User: The target is an endoribonuclease from Gammaproteobacteria.

Target sequence: MSSHLVMQNIEALTSPGGHYSHVVTANNMSFISGLLPLDKNGVPLTDKPIEFQINQVLENLNACLIGIKAQKTDIAQVKMYITDINEWPVVNELYAKWIGEHKPARLVAGVKELHFGSKIEIEAMVIKEQTL

Starting minibinder: SNYRSYRVKEALFDSLAEDGVLLKNIEVAVDKKKGYGLFDLEDIEVDGKIYNANLVAVAYEDELTLYLSFEAKDGEGQFFAINTIPLKDVELLN

Modelled complex:
């Protein structure tokens, strides 16, 4: 039985710790699950300041892009959840350096808490060019 | 000054790249208040392909952590890699 959804885990990341896939793809659209600041061994960087946590999340996002053969410029939407809204300027500056001139749709919202005591979590939607 | 400047003699970035990327004699300036600095590096060559390279340097406790982002000039490929160096192993320039 065929599914129009392709569910995929990214080998460079630690396995999902719950009932989800790293990425779900329908045609040329991919939905990337919320990424937490976990290193390659699944160890959370929650004892580190925000700079370490966002850069680890961005590394994890890059691994997802590589795994689905997409580029940063294929990112259509980024949603960022942070536990301290006062860290918005640092988050914005480091994200902007990472994404370069590409400006996808974006949300930054303050939340009460994130899993493992993380300071940041990012989810993304990717749309690749159709090859018809 | 508002910056603490360091020279990193060598930094190997072996995450995600087949043979890693070795950078030499990188000078970084870290904002004393923010604890980090942002840099555009000279283009780098990996396996015969040329990449634009960007660096974020974070000084925290006794370590300098470097986050390298590099993207192919032809738009087909990107990497993000990390290297952490004890501050005792870098040269303070000011």

Reply: All structures and binding changes here come from computational prediction, not laboratory measurement.

User: What does p.Tyr60Val do to the binder?

Reply: Tyr60, on strand 5, rests against target Pro49 and Phe52. The mutant is predicted to bind far worse, with no reliable pose. Valine is probably too short to cover those two rings.

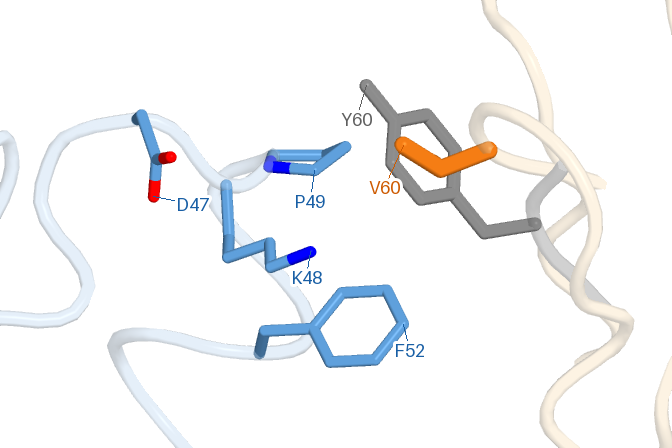
The p.Tyr60Val change, old side chain gray and new orange, with target Pro49 and Phe52 in blue. Only one of the repeated predictions is pictured each time, with dashes for its possible hydrogen bonds; only those that persist from model to model count as bonds in the text.

User: And p.Lys34His with p.Glu76Arg?

Reply: Both sit in binder loops: Lys34 forms a salt bridge with target Glu93, and Glu76 grazes target Gln71. The pair is predicted to destabilize the complex greatly, leaving its arrangement uncertain. Mostly neutral histidine would weaken the bridge, but either change could be responsible.

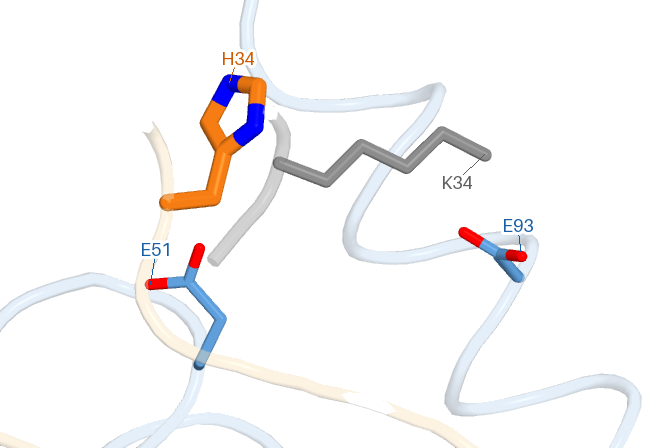
The p.Lys34His change beside target Glu51 and Glu93.

User: What about p.Leu55Glu?

Reply: Leu55, on strand 5, only brushes target Lys97. Predicted binding is much worse, and no dependable pose emerges. That faint contact explains little, though the binder's fold may tolerate a charge here poorly.

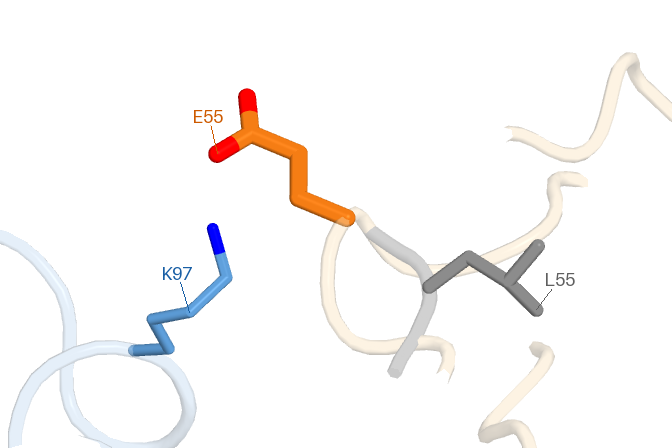
The p.Leu55Glu change near target Lys97.

User: How do p.Glu71Tyr and p.Gln78Ala fare together?

Reply: Glu71, on strand 6, pairs with target Lys72, while Gln78, on strand 7, hydrogen-bonds to the backbone of target Ala70. This mutant is predicted to bind far worse and cannot be placed reliably. Losing either polar interaction could account for that.

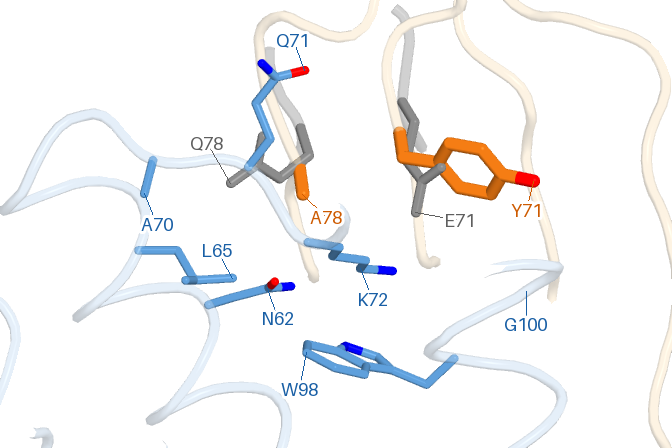
The p.Glu71Tyr and p.Gln78Ala changes with target Ala70, Gln71 and Lys72.

User: And p.Thr65Ser with p.Gln78Arg?

Reply: Thr65, on strand 6, lies against target Phe52, and binder Gln78 has that backbone bond. Strong destabilization is predicted, without a clear pose. Serine lacks a methyl group for packing and arginine may overreach the bond, but their effects cannot be separated.

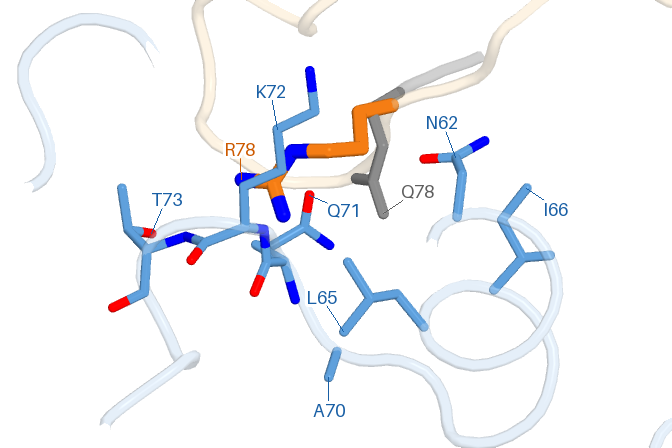
The p.Gln78Arg change, laid onto the parent's pose, near target Ala70 and Lys72.

User: What happens with p.Glu63Asp?

Reply: Glu63, on strand 6, just reaches target Lys48. The mutant is predicted to bind much worse, its placement unresolved. The charge is unchanged, and the contacts do not explain so large an effect.

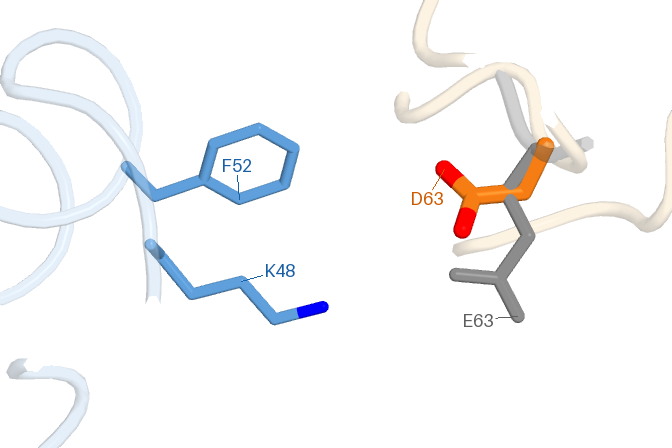
The p.Glu63Asp change, laid onto the parent's pose, with target Lys48 and Phe52.

User: What about p.Leu16Ile?

Reply: Leu16, in a binder loop, skims target Ala12. Binding is predicted to be worse. Isoleucine makes no lasting target contact, and its branching near the backbone may suit this loop less.

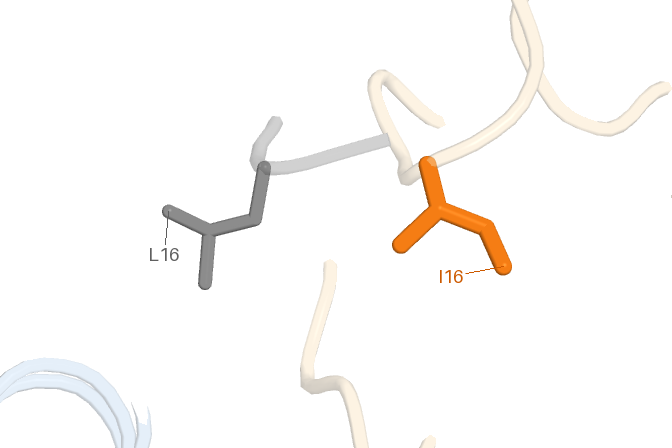
The p.Leu16Ile change, with the parent laid onto the mutant's pose and no target residue nearby.

User: And p.Leu16Asp?

Reply: This replaces the same leucine near target Ala12. It is predicted to stabilize the complex, and the mutant replaces the starting design as the parent. Binder Asp16 hydrogen-bonds to target Asn62, and binder Asn54 gains a bond to the backbone of target Lys97. A carboxylate suits asparagine's amide, which may help anchor the loop.

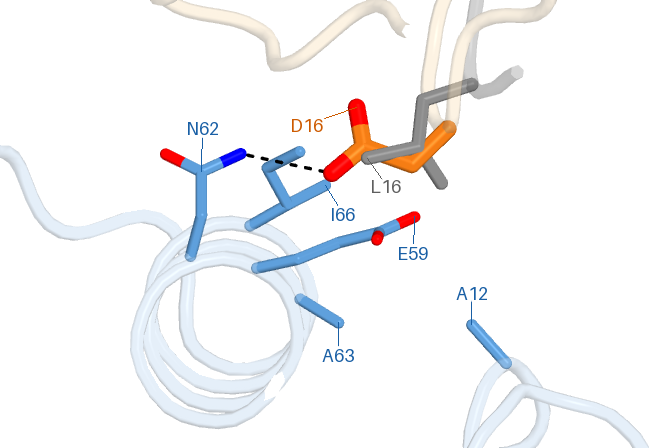
The p.Leu16Asp change with target Ala12, Asn62 and Ile66.

User: What do p.Thr65Ile and p.Phe80Ser do?

Reply: Thr65 touches target Phe52, and Phe80, on strand 7, lies across target Glu59 and Asn62. The prediction is far worse binding, with no trustworthy pose. Removing the broad ring from the target helix is a plausible cause, though isoleucine's bulk may contribute.

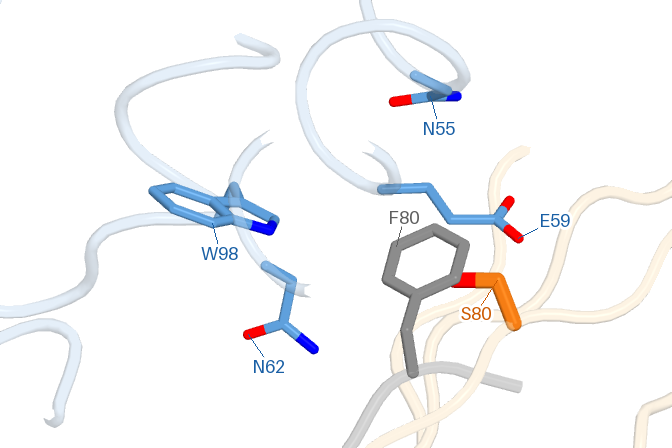
The p.Phe80Ser change among target Asn55, Glu59, Asn62 and Trp98.

User: How about p.Ser5Asp?

Reply: Ser5, on strand 1, has no consistent target contact. The mutant is predicted to bind far better and becomes the parent. Asp5 has no consistent contact either. Elsewhere, binder Gln78 gains a backbone hydrogen bond to target Asn62 and packing against target Lys72, and binder Phe79 meets target Ile66. Binder Asp16, Phe39 and Asn54 lose their hydrogen bonds to the target. The effect seems indirect, and its cause is unclear.

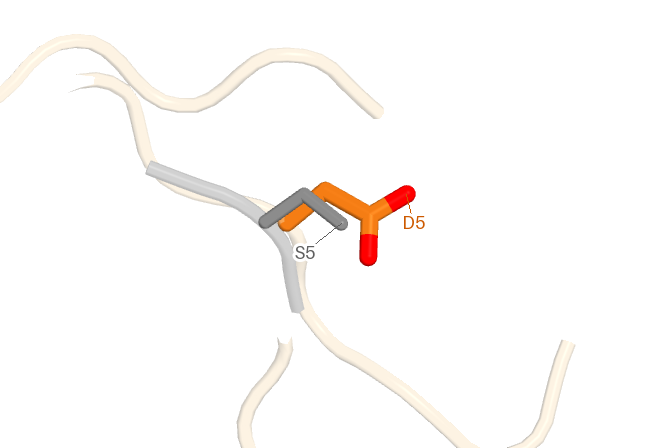
The p.Ser5Asp change, with no target residue close enough to draw.

User: And p.Ser69Ala with p.Phe80Asn?

Reply: Ser69, on strand 6, hydrogen-bonds to target Lys72, and binder Phe80 now nestles among target Asn55, Leu58, Glu59, Asn62 and Trp98. Together the changes are predicted to destabilize the complex severely. Ala69 cannot make the bond, Asn80 keeps only target Glu59 and Asn62, and neighboring strand 7 contacts disappear, although binder Phe39 regains its bond. Both the hydroxyl and the ring may matter.

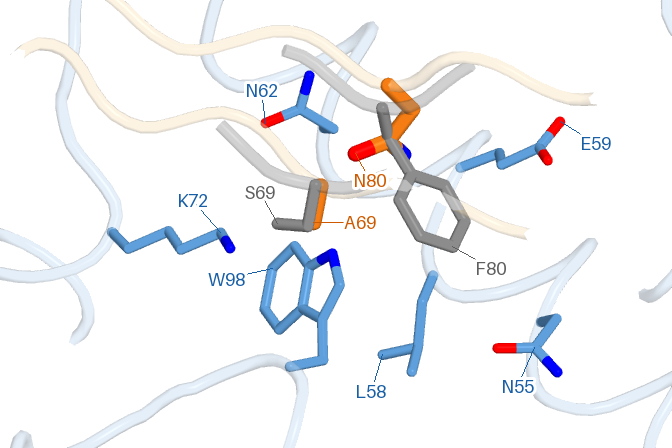
The p.Ser69Ala and p.Phe80Asn changes with target Glu59, Asn62, Lys72 and Trp98.

User: What about p.Tyr36Leu with p.Leu38Arg?

Reply: On strand 4, Tyr36 covers target Glu51, Val90, Glu93 and Leu94 and hydrogen-bonds to that Glu93. Binder Leu38 leans on target Glu93 and Lys97. Much worse binding is predicted, with no settled pose. Leucine lacks tyrosine's reach and hydroxyl, and arginine may repel the lysine, so either could be at fault.

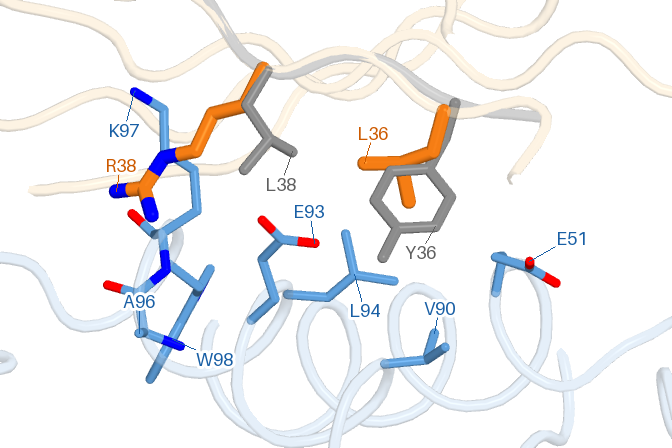
The p.Tyr36Leu and p.Leu38Arg changes, laid onto the parent's pose, near target Glu93, Leu94 and Lys97.

User: And p.Asp16Gln with p.Leu55Gln?

Reply: In this parent, Asp16 lacks a regular partner and Leu55 brushes target Lys97. The mutant is predicted to bind far worse. Gln16 meets target Ile66 and Gln55 keeps the faint lysine contact, so the contacts leave the loss unexplained.

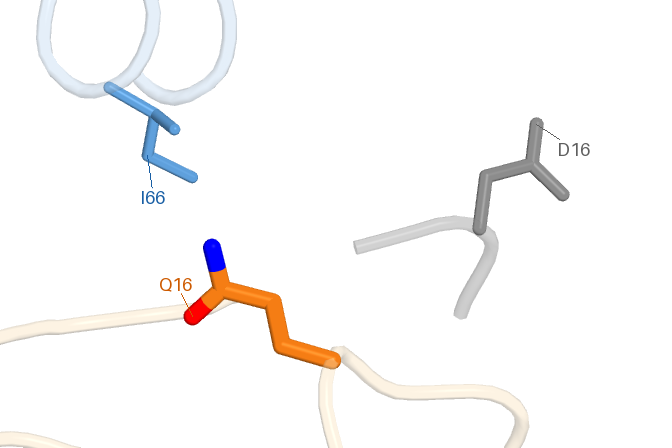
The p.Asp16Gln change near target Ile66, with the parent laid onto the mutant's pose.

User: What do p.Leu55Gly and p.Ile82Lys do?

Reply: Leu55 still grazes target Lys97, while Ile82, on strand 7, rests on target Glu59. The pair is predicted to stabilize the complex, and both changes enter the parent. Lys82 keeps the packing and adds a salt bridge to that glutamate, while Gly55 stays marginal. The contact gains and losses seen with p.Ser5Asp are reversed. Charge pairing is a likely benefit, but neither change is tested alone.

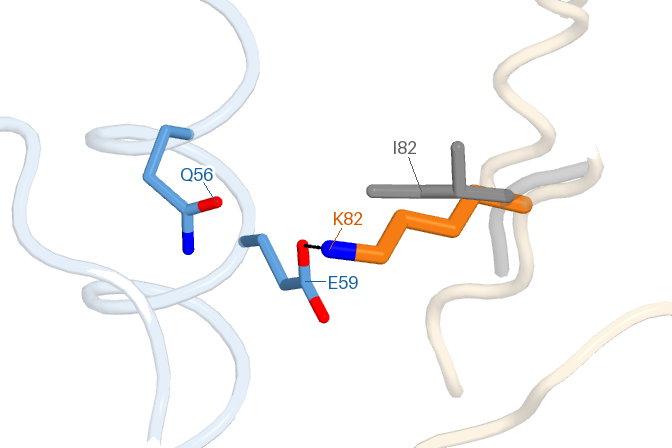
The p.Ile82Lys change beside target Gln56 and Glu59.

User: How about p.Tyr67Phe with p.Glu76Ser?

Reply: Tyr67, on strand 6, contacts target Asn55, and binder Glu76 skims target Gln71. Predicted binding is about the same, so the parent stays. Phe67 touches target Phe52 and Asn55, and Ser76 remains peripheral. Binder Phe80 trades target Trp98 for Asn55, and binder Lys82 gains a hydrogen bond to target Gln56. The removed hydroxyl and charge appear dispensable together.

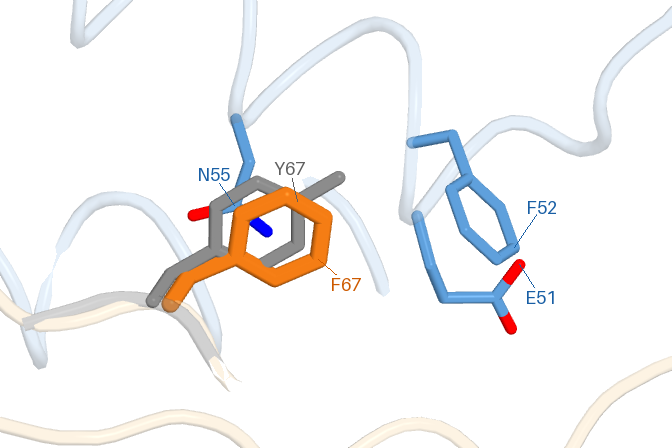
The p.Tyr67Phe change with target Glu51, Phe52 and Asn55.

User: And p.Ser69Glu?

Reply: Ser69 hydrogen-bonds to target Lys72. The change is predicted to destabilize the complex. Glu69 forms a salt bridge with that lysine and a hydrogen bond to target Trp98, but binder Glu71 loses its packing on the lysine, and binder Asp16 and Asn54 lose hydrogen bonds. A longer, charged side chain may crowd a site that already holds a glutamate.

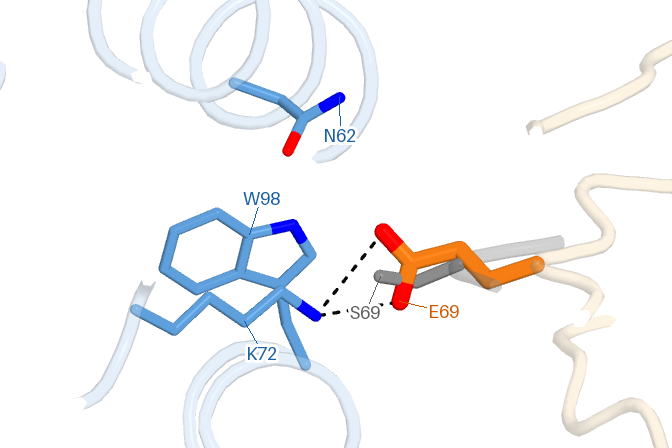
The p.Ser69Glu change among target Asn62, Lys72 and Trp98.

User: What about p.Asp16Met?

Reply: Asp16 hydrogen-bonds to target Asn62. The mutant is predicted to bind about equally well and is not kept. Met16 lies against target Ala12, Leu13, Lys40 and Glu59, binder Ala17 reaches target Ile66, and binder Asn54 loses its hydrogen bond. New packing may offset the lost polar interactions.

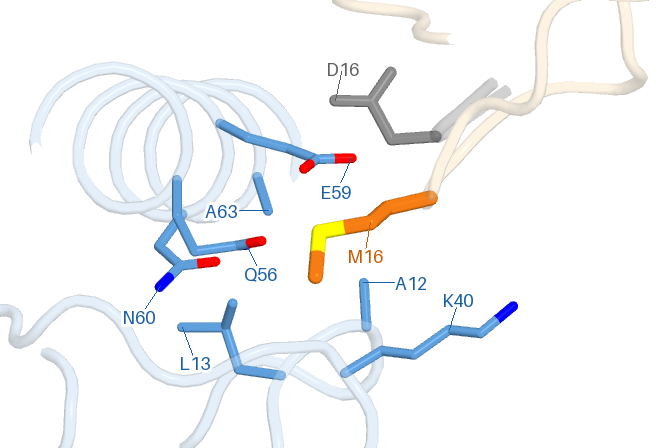
The p.Asp16Met change with target Ala12, Leu13, Lys40 and Glu59.

User: Which design comes out best?

Reply: The one carrying p.Ser5Asp, p.Leu16Asp, p.Leu55Gly and p.Ile82Lys. It is predicted to bind far better than the start, with a confidently modelled interface.

Its sequence: SNYRDYRVKEALFDSDAEDGVLLKNIEVAVDKKKGYGLFDLEDIEVDGKIYNANGVAVAYEDELTLYLSFEAKDGEGQFFAKNTIPLKDVELLN

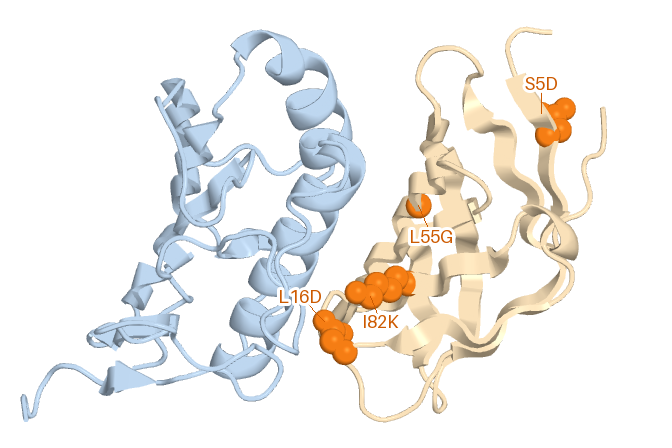
The final complex, target pale blue and binder pale orange, with changed side chains as orange spheres.

User: What does this target want from a binder?

Reply: The predictions favor a sheet laying aromatic side chains against the target's helices: binder Tyr36 by target Glu93 and Leu94, Tyr60 by target Pro49 and Phe52, and Phe80 by target Glu59, Asn62 and Trp98. Binder Leu38, Val56, Val58 and Thr65 fill in around them.

Complementary charges border this packing. Binder Lys34, Asp40, Glu71 and Lys82 pair with target Glu93, Lys97, Lys72 and Glu59, respectively. The predictions also favor a small hydroxyl side chain at binder position 69, aspartate or methionine at 16, and aspartate at 5, despite its lack of steady contact.

They argue against shrinking those aromatics, placing glutamate at binder position 55 or 69, or shortening binder Glu63. Replacing binder Gln78 also looks risky, although that evidence, like the evidence for Tyr36 and Phe80, comes only from paired changes.